# Mutating an antibody Fv against glutaredoxin

Target, glutaredoxin: MDFPPNQGLDQEEVTEQVEETIADNDVVLFMKGTELMPQCGYSRRALGLISEHREDFETVDVLESLDEYRVALNEHSGWETIPQTYVDGEFVGGSDILAELEERGELAETLNSA

Starting Fv: VH: QVQLVQSGAEVKKPGASVKVSCKASGFTSNLYYIHWVRQAPGQRLEWMGWIFWLNGWTIYDAKFQGRVTITRDTSASTAYMELSSLRSEDTAVYYCARESIYDFKFGVWGQGTLVTVSS VL: DIVMTQSPDSLAVSLGERATINCKSSQSLLYEDYNKNLLAWYQQKPGQPPKLLIYWASTRESGVPDRFSGSGSGTDFTLTISSLQAEDVAVYYCKQSYNLATFGGGTKVEIK

Backbone model:
Amino acid sequence: MDFPPNQGLDQEEVTEQVEETIADNDVVLFMKGTELMPQCGYSRRALGLISEHREDFETVDVLESLDEYRVALNEHSGWETIPQTYVDGEFVGGSDILAELEERGELAETLNSA
Amino acid sequence: QVQLVQSGAEVKKPGASVKVSCKASGFTSNLYYIHWVRQAPGQRLEWMGWIFWLNGWTIYDAKFQGRVTITRDTSASTAYMELSSLRSEDTAVYYCARESIYDFKFGVWGQGTLVTVSS
Amino acid sequence: DIVMTQSPDSLAVSLGERATINCKSSQSLLYEDYNKNLLAWYQQKPGQPPKLLIYWASTRESGVPDRFSGSGSGTDFTLTISSLQAEDVAVYYCKQSYNLATFGGGTKVEIK
Repeated sequence: MDFPPNQGLDQEEVTEQVEETIADNDVVLFMKGTELMPQCGYSRRALGLISEHREDFETVDVLESLDEYRVALNEHSGWETIPQTYVDGEFVGGSDILAELEERGELAETLNSA
Repeated sequence: QVQLVQSGAEVKKPGASVKVSCKASGFTSNLYYIHWVRQAPGQRLEWMGWIFWLNGWTIYDAKFQGRVTITRDTSASTAYMELSSLRSEDTAVYYCARESIYDFKFGVWGQGTLVTVSS
Repeated sequence: DIVMTQSPDSLAVSLGERATINCKSSQSLLYEDYNKNLLAWYQQKPGQPPKLLIYWASTRESGVPDRFSGSGSGTDFTLTISSLQAEDVAVYYCKQSYNLATFGGGTKVEIK
């Protein structure tokens, strides 16, 4: 039996990685694409907004296991939409919420909370 | 009141470089992209690349990779597009356009800069 | 790369009549997470930069007359000018913004 082509991670692996990444990092962005090559406008927006207020943060490209990430992230936030941002283990919001926080002048404080 | 004003027309010889400026005014946010788009006579609009104003990140279309450099000078509120190793087929009007990160539309355009490449 | 195909290449329409322009993309432009089609329409008159008419496939930009409307989803999109006016003579371009940006080939609209 041939191994299938690169299909990404299975559900159990993704669920564990999401839990660990959220727990281990102060700020995490789950996004479509990478920090250097964001693949879509909403992930690019979230990346740009976070980058205004933080010099470093963790990014996770969900594309190779998109369905598995949607399920795992839904367990934490109640949402399957990408992108999603987590600060100190807490879900902050998707691309629209980050934009709203920026317009209200609250995003810097939110991203740098203890 | 928001606008992009580009530098004037240029005539260049093959093999030279051109640097077109795009001065932004009336914008209150740094959360936008400046795109560069060109149009050869009678041809379609051709996207060349963008720069994210906040941090200077750039992405170029593969066709121009290696020949195009997009930069910005935040103190002058000006973006630049430099195209090197010019050929006659680079004769075009070059536009800058602003995309806000909020709505993904090219809502504000510069007036265009004609670059003519001829011997 | 996303390929954008417009039809027809040119269109002659009598004043007051409907003009219909089609745009087709090589892949879906629907960003499913936000239920938005990342497709825009631009008008360009000779010697001028493009002017935004429609974004998100069907949302009219501020100041654009009601006779301009956009429709469609996924891979097939339409710009409609319900009652053509003399000032509507121009080339019309669709543009995708799903991944970077790609323009269609343009549709020239003329008065018959």

The site combines target helices bearing Gly41 to Glu52 and Asp96 to Glu103 with Arg70 and the loops around Lys32 to Cys40 and Thr81 to Pro83. In the starting design, heavy-chain Tyr33, Trp50 and Glu99 gather around target Arg44, while CDR-H3 lies along target Gly41, Tyr42, Arg45 and Leu49. CDR-L1 reaches target Lys32, Tyr42, Arg70, Ile82 and Asp96.

All structures and binding effects described here are computed, and none has been measured. Each candidate is compared with its parent sequence, the best design up to that point. Residues are numbered sequentially along each chain.

1. Heavy-chain Y33K decreases predicted affinity sharply. In the parent sequence this CDR-H1 tyrosine rests against target Arg44, whereas the candidate cannot be placed reliably on the target. A likely reason is that lysine removes the ring and brings a positive charge up to the positive arginine.

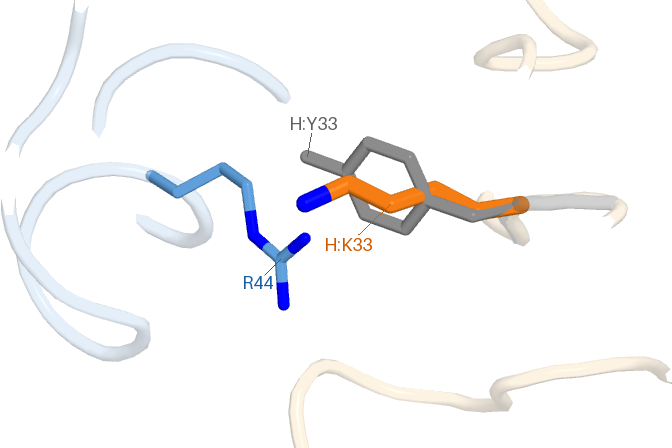
Heavy-chain Y33K laid onto the parent pose beside target Arg44, with the old side chain in gray, the new in orange and the target in blue. These views use one predicted model apiece and draw its polar contacts as dashes; the text follows the consensus of the predictions, so the two can differ.

2. Heavy-chain Y33F with light-chain S97V gives a better predicted binder, which becomes the parent sequence. Phenylalanine keeps the contact with target Arg44, suggesting that the ring suffices without its hydroxyl. In CDR-L3, the serine has no stable partner, and valine just grazes target Cys40 and Gly41. Either mutation could account for the gain.

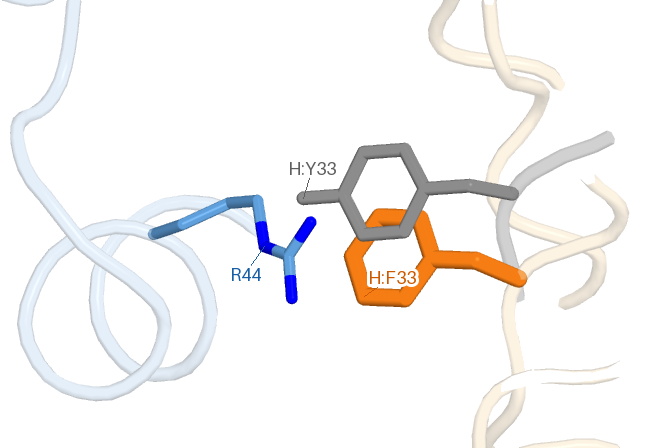
Heavy-chain Y33F beside target Arg44.

3. With heavy-chain F104Y and light-chain D33K, computed binding goes down steeply, and no dependable pose emerges. The parent phenylalanine covers target Gly41 and Tyr42. The aspartate forms salt bridges with target Lys32 and Arg70 and a hydrogen bond to the Ile82 backbone. Reversing its charge beside two basic residues is a plausible cause, although the added hydroxyl in CDR-H3 may contribute.

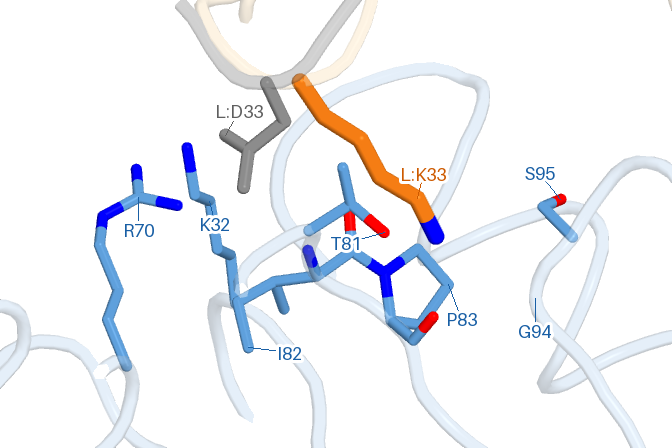
Light-chain D33K laid onto the parent pose, among target residues including Lys32, Arg70, Thr81 and Ile82.

4. Heavy-chain F104P with light-chain Y34H makes a poorer predicted binder. Histidine retains the tyrosine's contact with target Tyr42, but proline gives up the phenylalanine's contacts with target Gly41 and Tyr42. The missing aromatic surface in CDR-H3 is the more apparent explanation, though the pair does not isolate it.

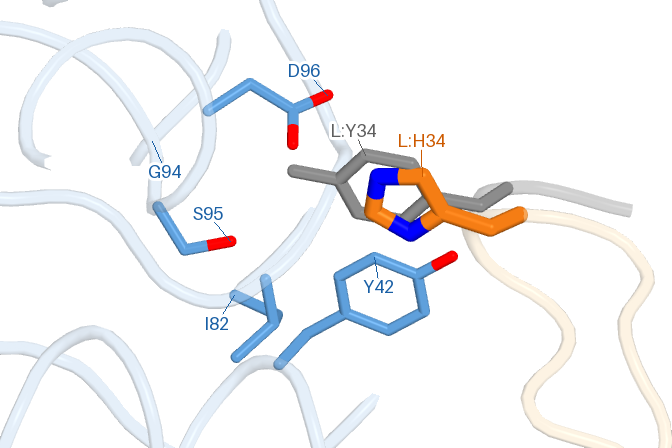
Light-chain Y34H with target Tyr42, Ile82, Gly94, Ser95 and Asp96.

5. Heavy-chain N55D and W57Y, both in CDR-H2, decrease predicted affinity greatly. In the parent sequence, the asparagine hydrogen-bonds to the backbone of target Gly48, and the tryptophan spans target Pro38, Arg44, Leu47 and Gly48. The candidate's placement is uncertain. Aspartate cannot donate a side-chain hydrogen bond as asparagine does, and tyrosine covers less surface than tryptophan, so both may be costly.

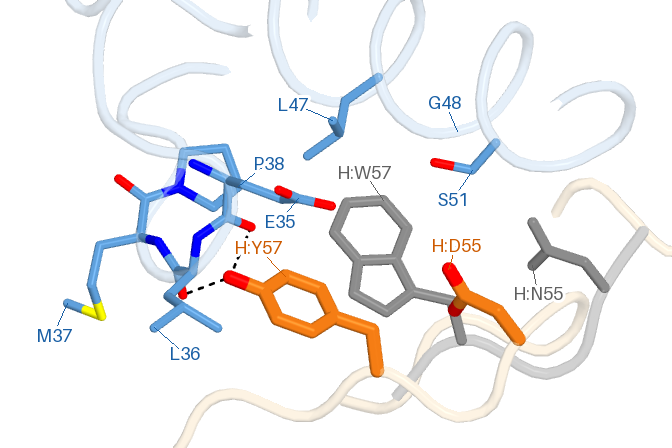
Heavy-chain W57Y and N55D among target residues including Met37, Pro38, Leu47 and Gly48.

6. The candidate carrying heavy-chain H35K and light-chain D33Y is a much poorer predicted binder, with no well-defined pose. The parent histidine only brushes target Arg44, and lysine could introduce repulsion there. Tyrosine, meanwhile, cannot reproduce the aspartate's salt bridges to target Lys32 and Arg70. Both mutations shift the Fv's charge in the positive direction near basic target residues.

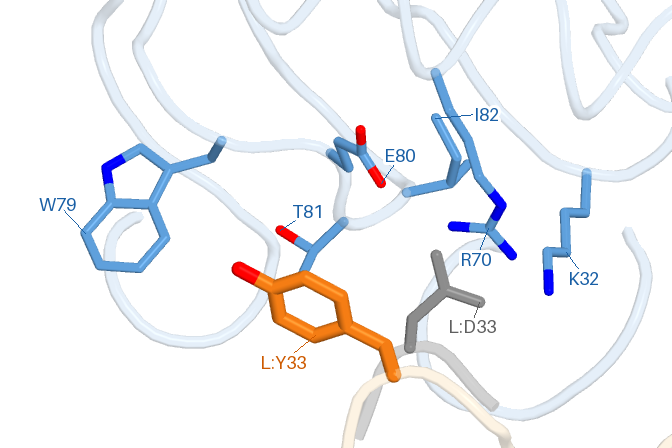
Light-chain D33Y laid onto the parent pose, with target Lys32, Arg70 and Trp79 to Ile82.

7. When heavy-chain L31S is combined with light-chain Y31L, computed binding goes down markedly. The parent leucine touches target Glu102, while the tyrosine nestles against target Lys32, Cys40 and Tyr42 and hydrogen-bonds to the Ile82 backbone. The new contacts cannot be assigned with confidence. Losing the tyrosine's ring and hydroxyl seems the greater disruption, but the serine may share responsibility.

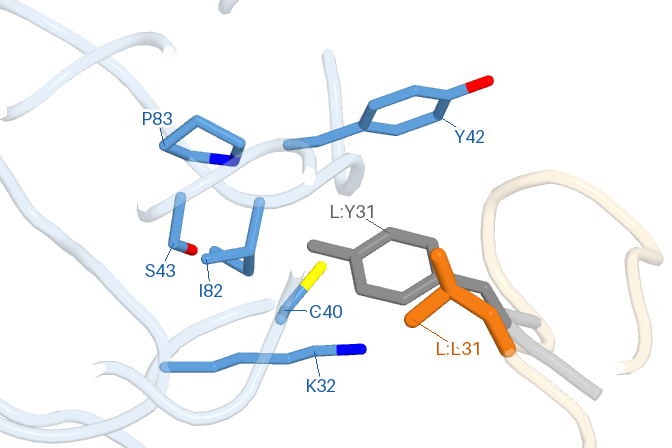
Light-chain Y31L among target residues including Lys32, Cys40, Tyr42 and Ile82.

8. Heavy-chain L54E increases predicted affinity and is carried into the parent sequence. Both leucine and glutamate lie against target Glu52 from this CDR-H2 position, so the mutation brings two negative charges close together. That would ordinarily be unfavorable, and the contacts do not explain the gain.

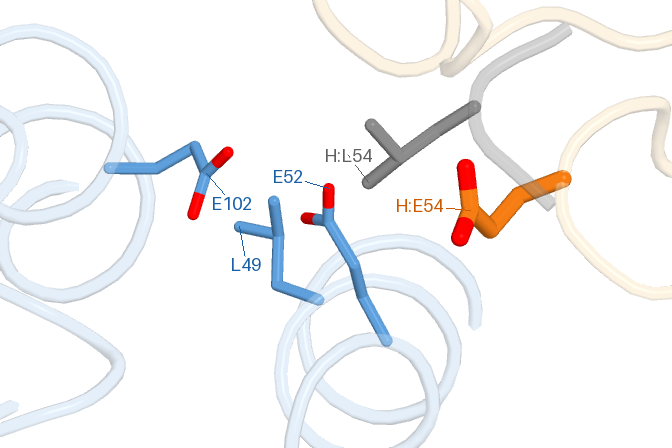
Heavy-chain L54E with target Leu49, Glu52 and Glu102.

9. Light-chain Y34R leaves predicted affinity about the same, and the parent sequence stands. The tyrosine contacts target Tyr42 and Asp96 and hydrogen-bonds to the Ser95 backbone, whereas arginine engages only Asp96, adding a salt bridge. Some packing is gained elsewhere, but light-chain Asp33 loses its salt bridges to target Lys32 and Arg70. The gains and losses may cancel.

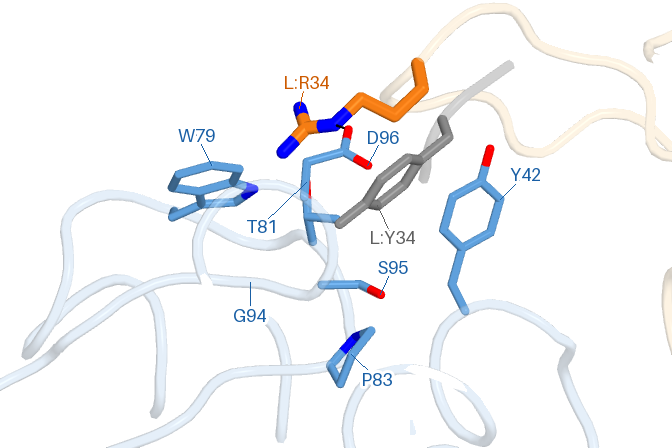
Light-chain Y34R among target residues including Tyr42, Ser95 and Asp96.

10. With heavy-chain Y102F and light-chain Y34N, computed binding goes up, and both enter the parent sequence. Phenylalanine preserves the backbone hydrogen bond to target Arg45 and the contact with Ala99, and also reaches target Leu49, Glu102 and Glu103. Asparagine exchanges the tyrosine's interactions for hydrogen bonds to target Tyr42 and Asp96. Broader CDR-H3 packing, the new polar contacts or both appear to outweigh losses elsewhere, including the salt bridge from light-chain Asp33 to target Lys32.

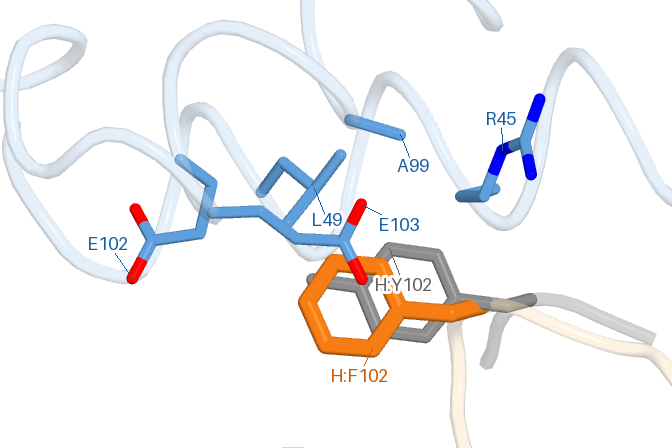
Heavy-chain Y102F with target Arg45, Leu49, Ala99, Glu102 and Glu103.

11. Heavy-chain F102W with light-chain Y98M yields a far poorer predicted binder whose position on the target is unresolved. Tryptophan may be too bulky for the space that phenylalanine occupies between target Leu49 and Ala99. The parent tyrosine in CDR-L3 hydrogen-bonds to target Lys32, leans on Cys40 and pairs backbone to backbone with Gly41. Methionine lacks its ring and hydroxyl, so either mutation could be responsible.

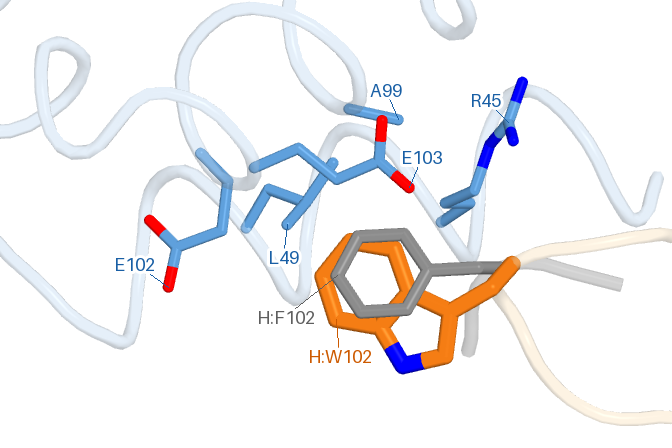
Heavy-chain F102W with target Arg45, Leu49, Ala99, Glu102 and Glu103.

12. Heavy-chain E99S and light-chain Y98R produce a large decrease in predicted affinity, leaving no trustworthy pose. Serine cannot maintain the glutamate's salt bridge with target Arg44. Arginine replaces the tyrosine that hydrogen-bonds to target Lys32 and may repel that lysine instead. The pair probably upsets charge complementarity at both places.

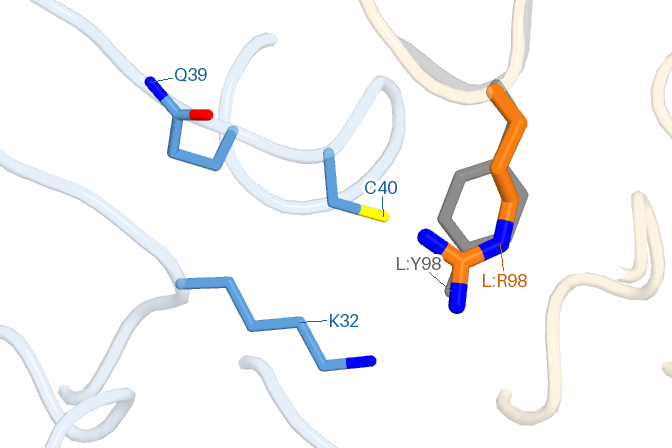
Light-chain Y98R laid onto the parent pose, with target Lys32, Gln39 and Cys40.

13. After light-chain L38A, computed binding is essentially unchanged, and the parent sequence is retained. Alanine loses the leucine's contact with target Tyr42, but light-chain Asn34 now rests against that ring. Light-chain Tyr31 also moves its hydrogen bond from the backbone of target Ile82 to that of Gly41. The leucine contact seems dispensable, perhaps because its neighbors adjust.

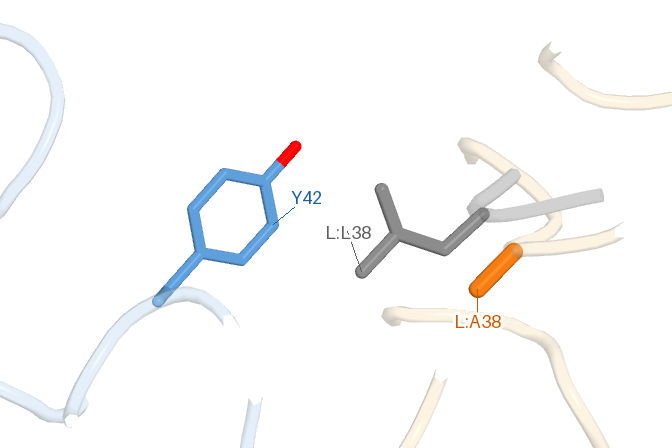
Light-chain L38A beside target Tyr42.

14. Heavy-chain L31I is a poorer predicted binder. Both isomers touch target Glu52 and Glu102, but in the candidate heavy-chain Phe102 loses contact with target Leu49. Isoleucine branches closer to the backbone, which may indirectly disturb the seating of CDR-H3.

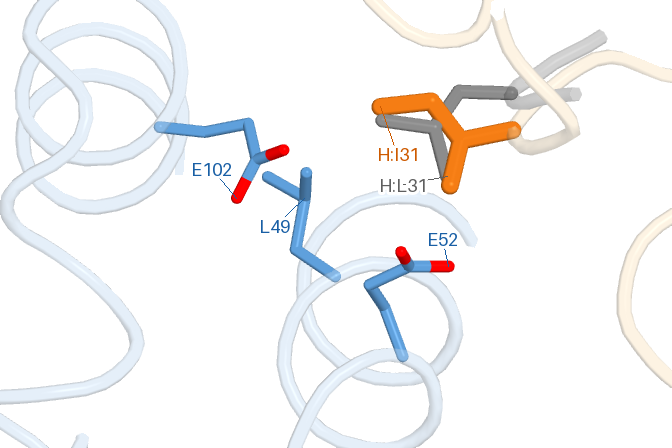
Heavy-chain L31I with target Leu49, Glu52 and Glu102.

15. With light-chain N34L and N99T, predicted affinity decreases. Leucine stays against target Tyr42 and Asp96, and threonine against target Gln39, but the hydrogen bonds that the asparagines make to these residues disappear. Their loss plausibly explains the decline, despite a regained contact between light-chain Leu100 and target Met37.

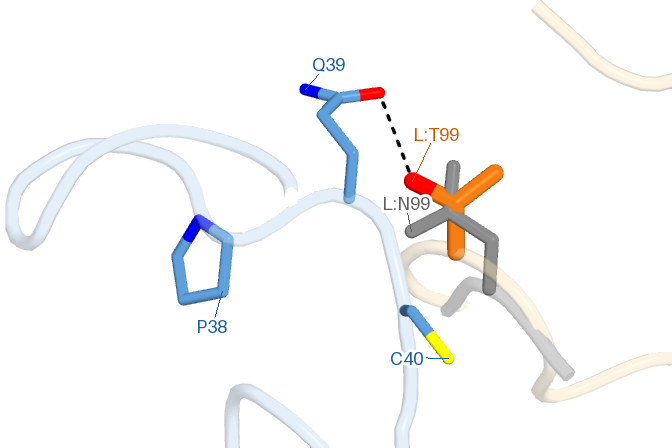
Light-chain N99T with target Pro38, Gln39 and Cys40.

Candidate 10 is the best design overall and a far better predicted binder than the starting Fv. It carries heavy-chain Y33F, L54E and Y102F with light-chain Y34N and S97V, and its interface is modelled with confidence.

Final Fv: VH: QVQLVQSGAEVKKPGASVKVSCKASGFTSNLYFIHWVRQAPGQRLEWMGWIFWENGWTIYDAKFQGRVTITRDTSASTAYMELSSLRSEDTAVYYCARESIFDFKFGVWGQGTLVTVSS VL: DIVMTQSPDSLAVSLGERATINCKSSQSLLYEDNNKNLLAWYQQKPGQPPKLLIYWASTRESGVPDRFSGSGSGTDFTLTISSLQAEDVAVYYCKQVYNLATFGGGTKVEIK

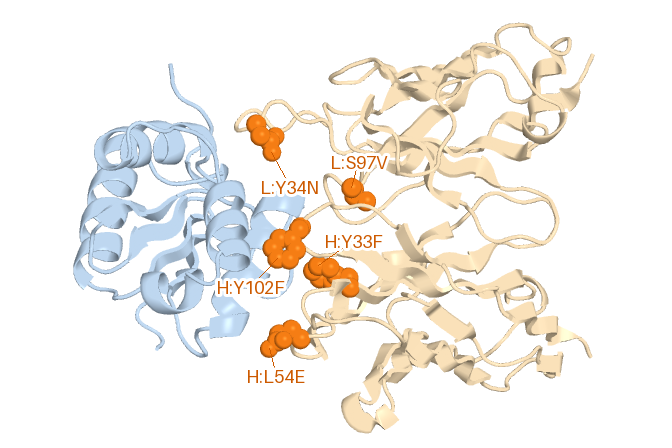
The final complex, with the target in pale blue, the Fv in pale orange and side chains that differ from the start as orange spheres.

On the heavy chain, the predictions favor aromatic and acidic partners for target Arg44, supplied by Phe33, Trp50, Trp57 and Glu99. They also favor hydrophobic heavy-chain Ile101, Phe102 and Phe104 along the target helices. Single mutations support leucine over isoleucine at heavy-chain position 31 and, for unexplained reasons, glutamate over leucine at heavy-chain position 54.

On the light chain, the favored side chains offer hydrogen bonds: Tyr31 to the target Ile82 backbone, Asn34 to target Tyr42 and Asp96, Tyr98 to target Lys32, and Asn99 to target Gln39. An acidic CDR-L1 also appears preferable, although in the final model light-chain Glu32 pairs with target Arg70 in place of light-chain Asp33. Light-chain position 38 tolerates alanine.

The predictions argue against placing positive charge near target Arg44, Lys32 or Arg70, and against removing the rings at heavy-chain positions 33 and 104 or light-chain positions 31 and 98. They likewise discourage shrinking heavy-chain Trp57, enlarging heavy-chain Phe102 to tryptophan, or giving up the light-chain asparagines' hydrogen bonds. Apart from heavy-chain Y33K, these cautions rest on paired mutations, so the cost at each individual position remains an inference.